The target was the phage gp6-like head-tail connector protein from Enterobacterales.

Target sequence: MRTTRVTLRLSRAVSDVMLDDIKAIIPADALQVFINQLDETHYATLECIQTEQNCSLIASALVVWRLLGHIKSLTYRNGDVLRDVSDASQFQIFTMLRAPLTVLAVH

Starting nanobody (VHH), numbered sequentially along the chain: QVQLVESGGGLVQAGGSLRLSCAASGSTSGFNAMGWYRQAPGKQRELVAAILNGKTEKYADSVKGRFTLSRDNAKNTVYLQMNSLKPEDTAVYYCNVLGLGEYWGQGTQVTVSS

Folding the sequences together gives this model.
Amino acid sequence: MRTTRVTLRLSRAVSDVMLDDIKAIIPADALQVFINQLDETHYATLECIQTEQNCSLIASALVVWRLLGHIKSLTYRNGDVLRDVSDASQFQIFTMLRAPLTVLAVH
Amino acid sequence: QVQLVESGGGLVQAGGSLRLSCAASGSTSGFNAMGWYRQAPGKQRELVAAILNGKTEKYADSVKGRFTLSRDNAKNTVYLQMNSLKPEDTAVYYCNVLGLGEYWGQGTQVTVSS
Repeated sequence: MRTTRVTLRLSRAVSDVMLDDIKAIIPADALQVFINQLDETHYATLECIQTEQNCSLIASALVVWRLLGHIKSLTYRNGDVLRDVSDASQFQIFTMLRAPLTVLAVH
Repeated sequence: QVQLVESGGGLVQAGGSLRLSCAASGSTSGFNAMGWYRQAPGKQRELVAAILNGKTEKYADSVKGRFTLSRDNAKNTVYLQMNSLKPEDTAVYYCNVLGLGEYWGQGTQVTVSS
């Protein structure tokens, strides 16, 4: 069975407050983390297996950090589609994270 | 559907402590993310504390070090221990499952006198 992954791209500022939280709630064998120290806008790239549980946990974490004032914007990318989804609900974020080839940029 | 009932509020002097309870009934499958919120008169509701996956606790900066979450899985209850209370903590406190958004109970009033 093919395993599909969602991509999160975190700014450095978001990574400083959120990266350890994601690592704590997602199993280590389902998550790969890549750091580009020269890119403060896309400092951390996270690839996560798109299970229902993983996507639900990531969506909830994003909402918590937004409500606490640590996230300023969310940008959805899928192919040529680019949308500002900064006000998306937890369920809308969950649905986006479940879609194939999704990249969500978090600043 | 999950029903959440807040309790444990009251009047306390500054520096005092209270423990709030959030008792859940109904389906428990949505409990991988819960939060405590508060709303003071004339202000927007704000998140105070949250627990993710029953494990990772996050707090607003204004309460960090003073408020602590805990849970009793046998009772489907989440607690907010509030220590070193300040008049600025006066508000109605609500619990809610993160992601369900639009349903709010009556809350529990916390009043901190100087």

All structures and binding outcomes here were predictions from a modeled interface, not measurements.

Step 1 introduced N32D+E57N into the starting nanobody, the first baseline. Our model suggested that the pair did not appreciably affect recognition of the target. In CDR1, N32 had hydrogen-bonded to target S56 and rested against target L57, whereas D32 only grazed L57. Binder position 57 made no lasting contact in either form, and binder L52 lost target V64. These losses apparently cost little, and the baseline was kept.

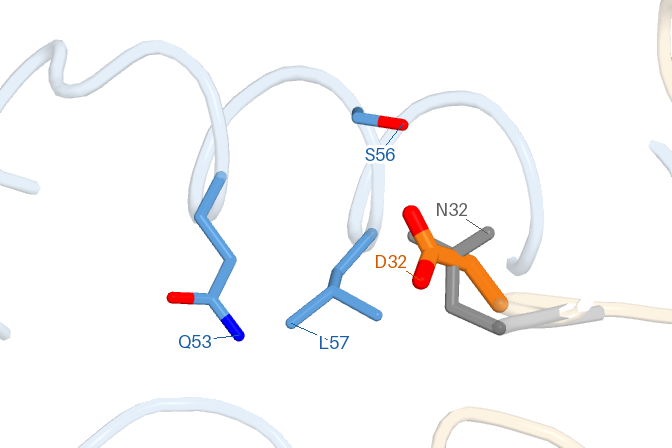
N32D beside target Q53, S56 and L57, with the old side chain in gray, the new one in orange and target residues in blue. These views use one predicted model apiece and draw its polar contacts as dashes; the text goes by what most predictions agree on, which may be fewer bonds.

Step 2 tested K58Y+Y59W in CDR2. The variant's predicted affinity seemed lower than the baseline's. K58 had formed a salt bridge with target D21 and lain against target V64. The nanobody now adopted a different pose, with Y58 against target L67 and W59 lacking the faint contact of Y59 with target L68. Removing the charge may have released an anchor, though the tryptophan could also have contributed.

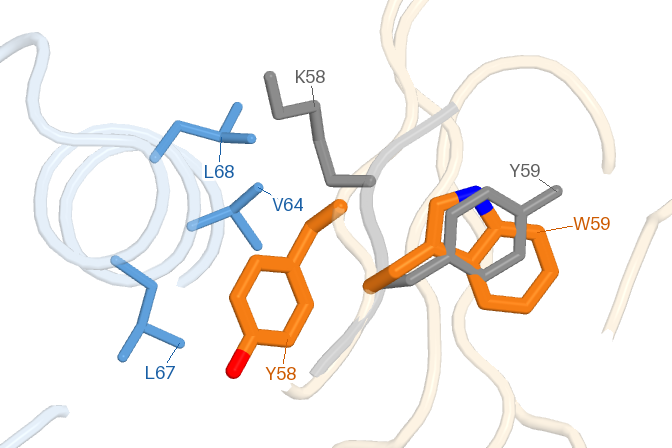
K58Y+Y59W near target V64, L67 and L68, with the old binder laid onto the new pose.

Step 3 paired N32Y+L98F. In the model, this looked like a worse binder than the baseline. Y32 lay against target Q53, S56 and L57 without the former hydrogen bond. In CDR3, F98 met target Q90, where L98 had met target V64. Binder L100 picked up target E52, but L52 lost target V64 and K58 no longer nestled against target D21. The two rings may have drawn the nanobody away from its CDR2 contacts.

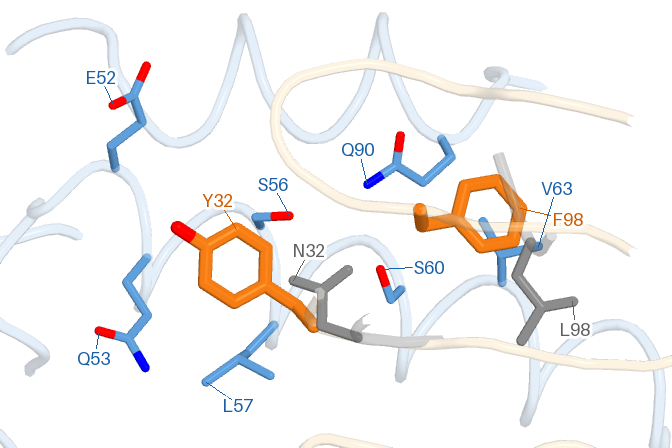
N32Y+L98F with target Q53, S56, L57 and Q90 among the surrounding residues.

Step 4 made A50V+L52I, which showed reduced predicted binding. V50 kept the alanine's contact with target V64. I52 also kept V64 but exchanged target S60 and A61 for I25 and W65. Binder N53 gained a hydrogen bond to the target I25 backbone, while K58 lost its close fit against target D21. Two β-branched side chains may have been awkward to seat around the same valine.

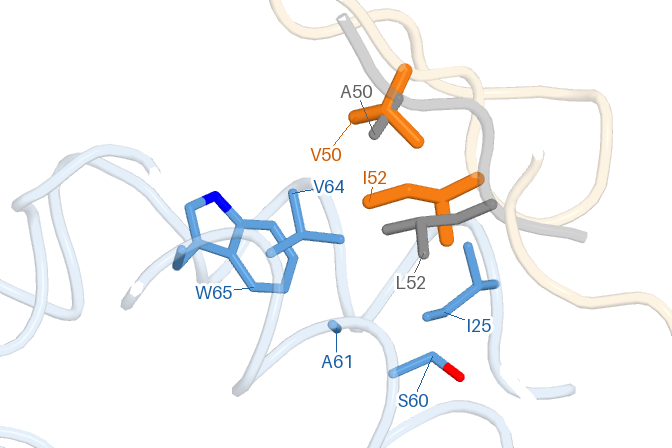
A50V+L52I beside target I25, S60, A61, V64 and W65.

Step 5 tried L52I+N53H. Benchmarked against the baseline, it ranked about equally for predicted binding. I52 held target A61 and V64 and traded target S60 for I25. H53 covered target I25 and L57 just as the asparagine had, and the binder G99 backbone gained a hydrogen bond to target Q90. Much the same surface stayed covered, which probably explained the tie. The starting design remained the baseline.

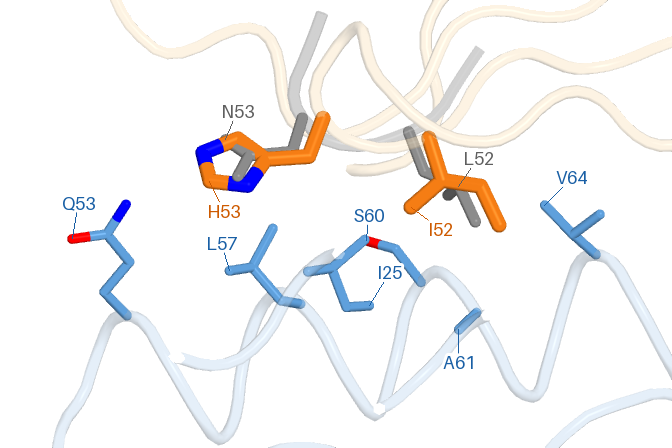
L52I+N53H beside target I25, Q53, L57, S60, A61 and V64.

Step 6 introduced T56V+L98F. Our model suggested that the pair enhanced recognition of the target. V56 kept the threonine's contact with target D21 and added target I25, a reasonable partner for a methyl group in place of a hydroxyl. F98 spread across target S60, V63 and V64, where leucine had reached only V64. Broader nonpolar coverage was the likely benefit, although neither substitution was tested alone. Both were carried forward.

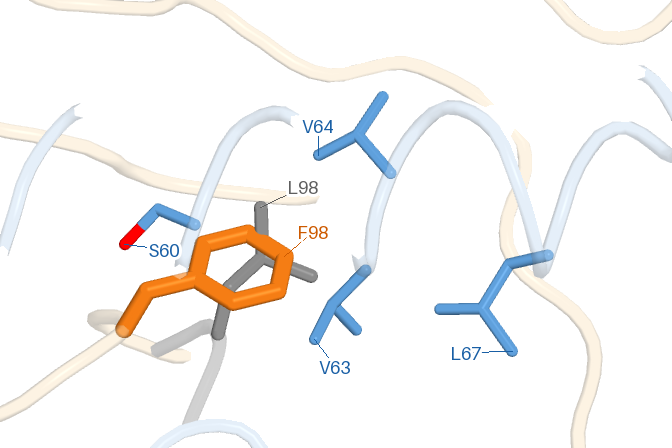
L98F beside target S60, V63, V64 and L67.

Step 7 added A33V+G101R. Predicted affinity appeared higher than that of the baseline. A33 had only brushed target S60, whereas V33 sat against target V64. Binder N32 gained contact with target S60 and a hydrogen bond to the target S56 backbone, and F98 reached target Q90. Meanwhile, A50 lost target V64 and V56 lost target I25. Neither G101 nor R101 engaged the target steadily, so the contacts did not reveal any role for the arginine. Both substitutions entered the baseline.

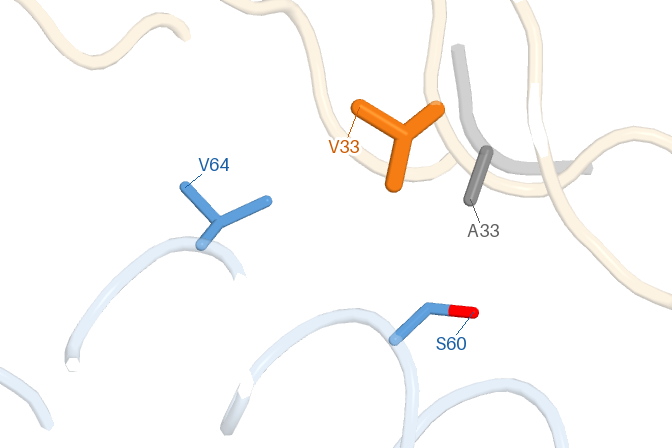
A33V beside target S60 and V64.

Step 8 tested N53F+K58Y. The modeled variant looked like a far worse binder than the baseline. N53 had rested on target I25 and L57, and K58 had combined its salt bridge to target D21 with contacts to target V64 and L68. The variant could not be placed reliably on the target, so its contacts were unknown. As in step 2, loss of the lysine's charge was a plausible contributor.

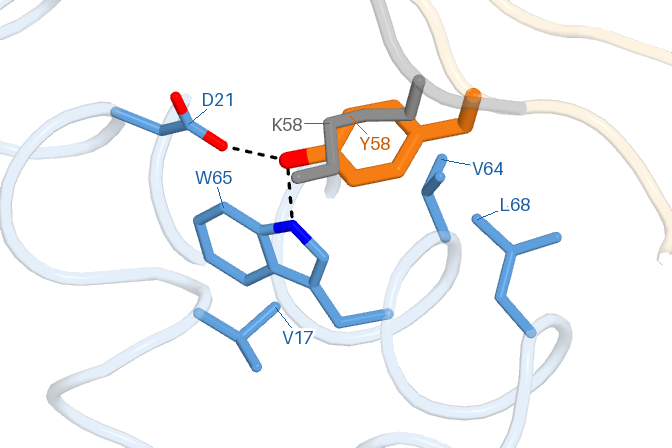
K58Y with target V17, D21, V64, W65 and L68.

Step 9 made L52F+K58Q, which showed greatly reduced predicted binding. F52 added target I25 to the leucine's contacts with target A61 and V64. Q58 hydrogen-bonded to target D21 and touched target W65 and L68, but the salt bridge was gone. Binder N32 also lost its bonds to target S60 and the S56 backbone, gaining one to target Q53. A neutral amide may have been a poor replacement for lysine, or the ring may have displaced neighboring contacts.

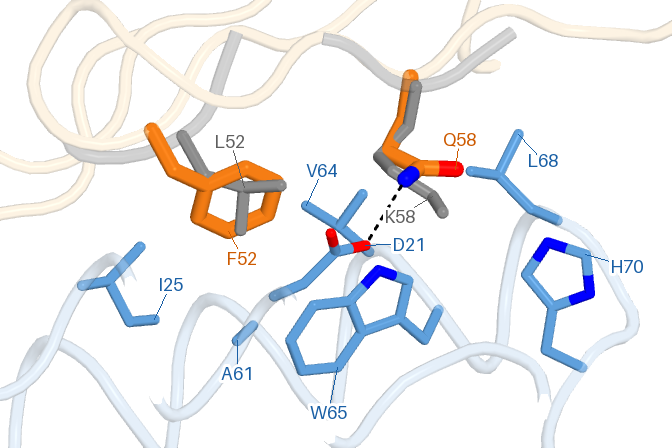
L52F+K58Q with target D21, I25, A61, V64, W65, L68 and H70.

Step 10 tried K58R+G99Q. Set against the baseline, it ranked lower for predicted binding. R58 preserved the salt bridge to target D21 but lacked the lysine's snug contacts with target D21, V64 and L68. The backbone hydrogen bond from binder position 99 moved from target Q90 to target S56, and N32 again let go of target S60. Charge alone may not have sufficed at position 58, or CDR3 may have needed the flexibility of glycine.

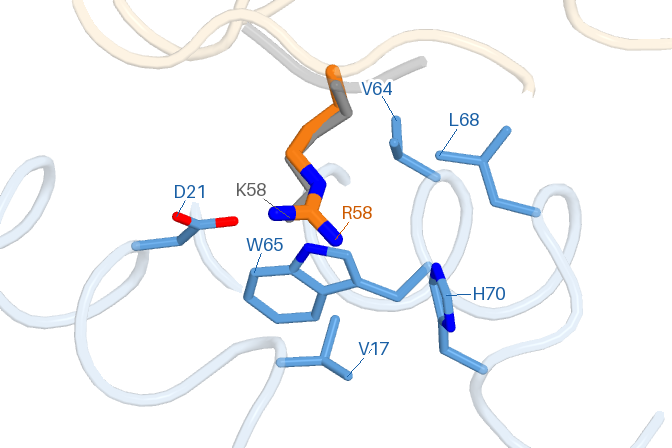
K58R with target V17, D21, V64, W65, L68 and H70.

Step 11 introduced Y59R+F98M. Our model suggested that recognition of the target was essentially unaffected. R59, like the tyrosine, only skimmed target L68. M98 retained target S60, V63 and Q90 but lost V64, while binder V33 gained target S60 and L52 gained target W65. A long, flexible hydrophobic side chain could apparently do much of the ring's work. The baseline kept Y59 and F98.

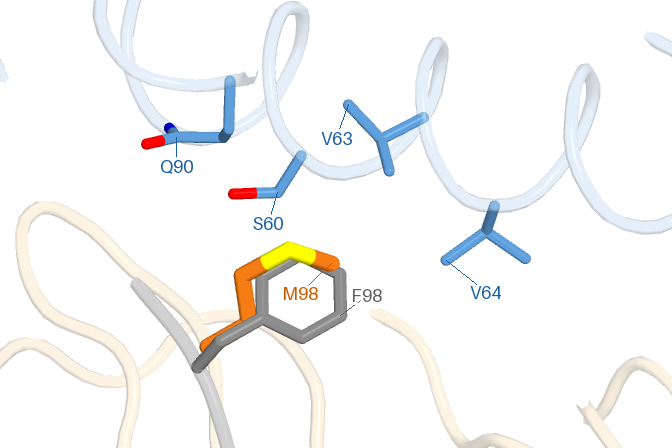
F98M beside target S60, V63, V64 and Q90.

Step 12 paired N53G+Y59F. The variant's computed affinity seemed lower than the baseline's. G53 scarcely reached target I25 and L57, which the asparagine had covered, and F59 remained marginal at target L68. Binder N32 lost its hydrogen bonds to target S56 and its contact with target L57. New contacts, including a bond from K55 to the target A24 backbone, evidently did not compensate. Removing the side chain at position 53 probably left this patch less well supported.

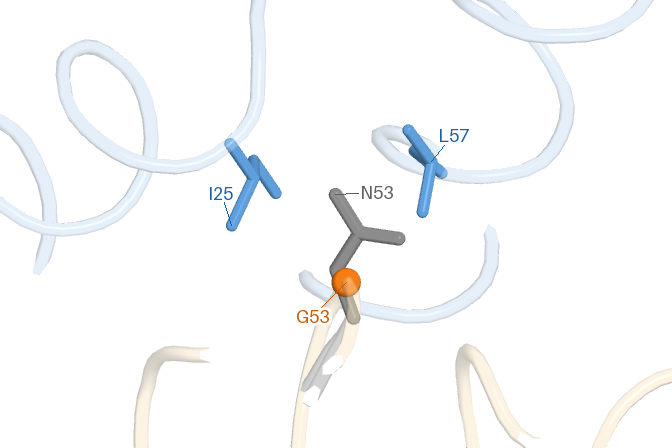
N53G beside target I25 and L57.

Step 13 tested N53R+Y59Q. In the prediction, it looked like a poorer binder than the baseline. R53 kept target L57 but lost target I25, and Q59 stayed at the fringe of target L68. Binder K58 also sat less closely against target D21. A long, charged side chain was probably a poor match for the two nonpolar residues that asparagine and histidine had both spanned.

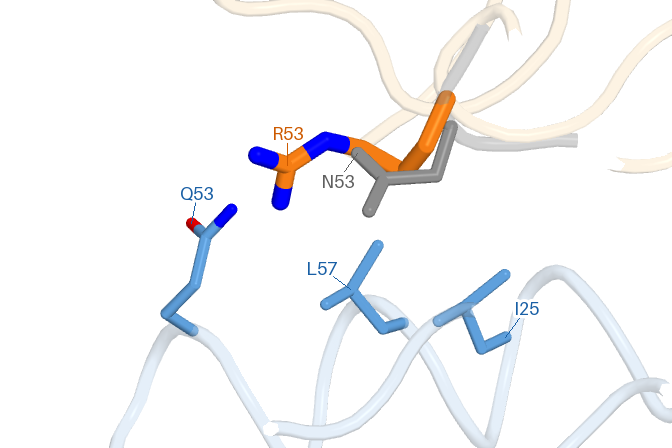
N53R beside target I25, Q53 and L57.

Step 14 made F31I+L52I, which showed improved predicted binding. I52 kept target A61 and V64 and added target I25, and binder A50 regained target V64. Position 31 in CDR1 had no stable contact before or after. Isoleucine's branching may have suited this hydrophobic patch, but L52I had also appeared in a loss and a tie, so any benefit seemed to depend on its neighbors. An indirect effect of F31I was also possible. Both were carried forward.

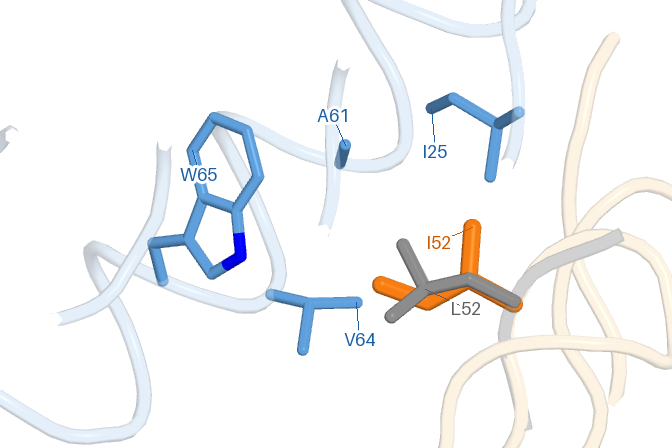
L52I beside target I25, A61, V64 and W65.

Step 15 tried Y59S+G99R. Compared with the baseline, it ranked far lower for predicted binding. S59 still only grazed target L68. R99 lost the glycine's backbone hydrogen bond to target Q90 and found no steady partner, while neighboring F98 came away from target S60 and V64. Together with step 10, this suggested that a side chain at binder position 99 disturbed the seating of CDR3.

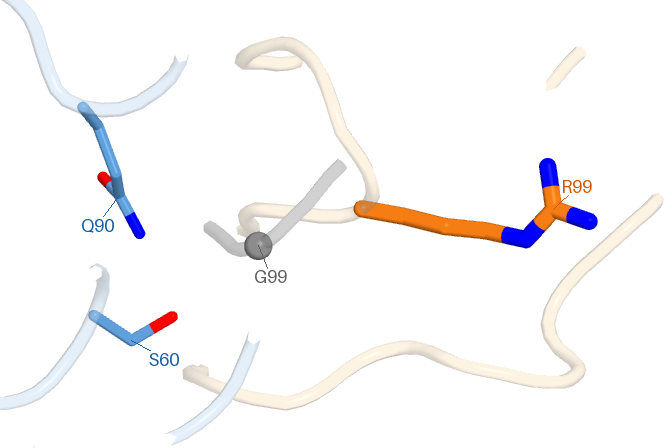
G99R with target S60 and Q90.

Step 16 introduced I52M+F98G. Our model suggested that the pair severely hindered recognition of the target. M52 retained target A61 and V64 but swapped target I25 for W65. G98 made only glancing contact with target S60 and Q90 and none with target V63 or V64, all of which the ring had covered. Binder N32 also lost its hold on target S60. Stripping out the large hydrophobic side chain was the likeliest cause, though the methionine may have shared in it.

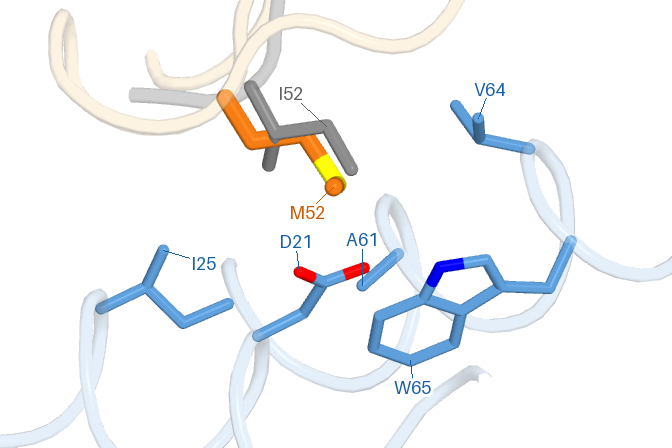
I52M with target D21, I25, A61, V64 and W65.

The best design overall was the baseline set in step 14, carrying F31I+A33V+L52I+T56V+L98F+G101R. It was predicted to bind far better than the starting nanobody, and its interface was modeled with confidence.

Final sequence: QVQLVESGGGLVQAGGSLRLSCAASGSTSGINVMGWYRQAPGKQRELVAAIINGKVEKYADSVKGRFTLSRDNAKNTVYLQMNSLKPEDTAVYYCNVFGLREYWGQGTQVTVSS

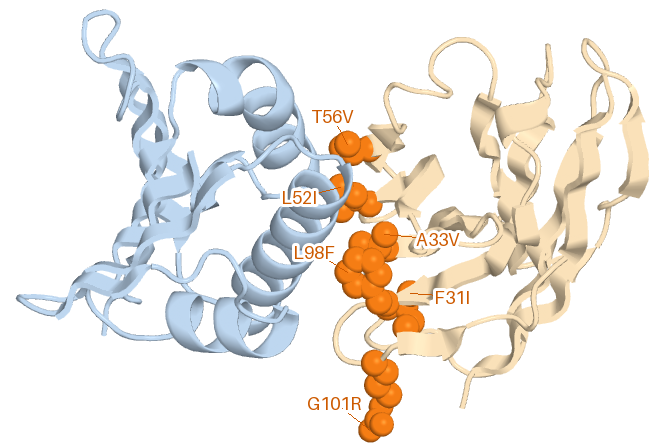
The final complex, with the target in pale blue, the binder in pale orange and side chains that differ from the start as orange spheres.

Overall, the predictions favored hydrophobic coverage of the helical surface around target V64. Binder V33, A50, I52 and F98 converged on that residue, with framework Y37 and L47 alongside on target L67. Position 98 suited a large nonpolar side chain, phenylalanine or methionine, and isoleucine at 52 fared best with a small alanine retained at 50. Around this core, the predictions favored lysine at 58, which both paired with target D21 and lay along target V64 and L68, with V56 also beside D21. They also favored asparagine or histidine at 53 spanning target I25 and L57, and glycine at 99 bonding through its backbone to target Q90. N32 supplied hydrogen bonds to target S56 and S60, although aspartate was tolerated early on.

The changes to avoid, by these predictions, were replacing K58, even with arginine, adding a side chain at 99, putting glycine at 53 or 98, and placing tyrosine at 32, phenylalanine at 52 or 53, or arginine at 53. Because every substitution was tested with a partner, each of these single-position preferences remained an inference.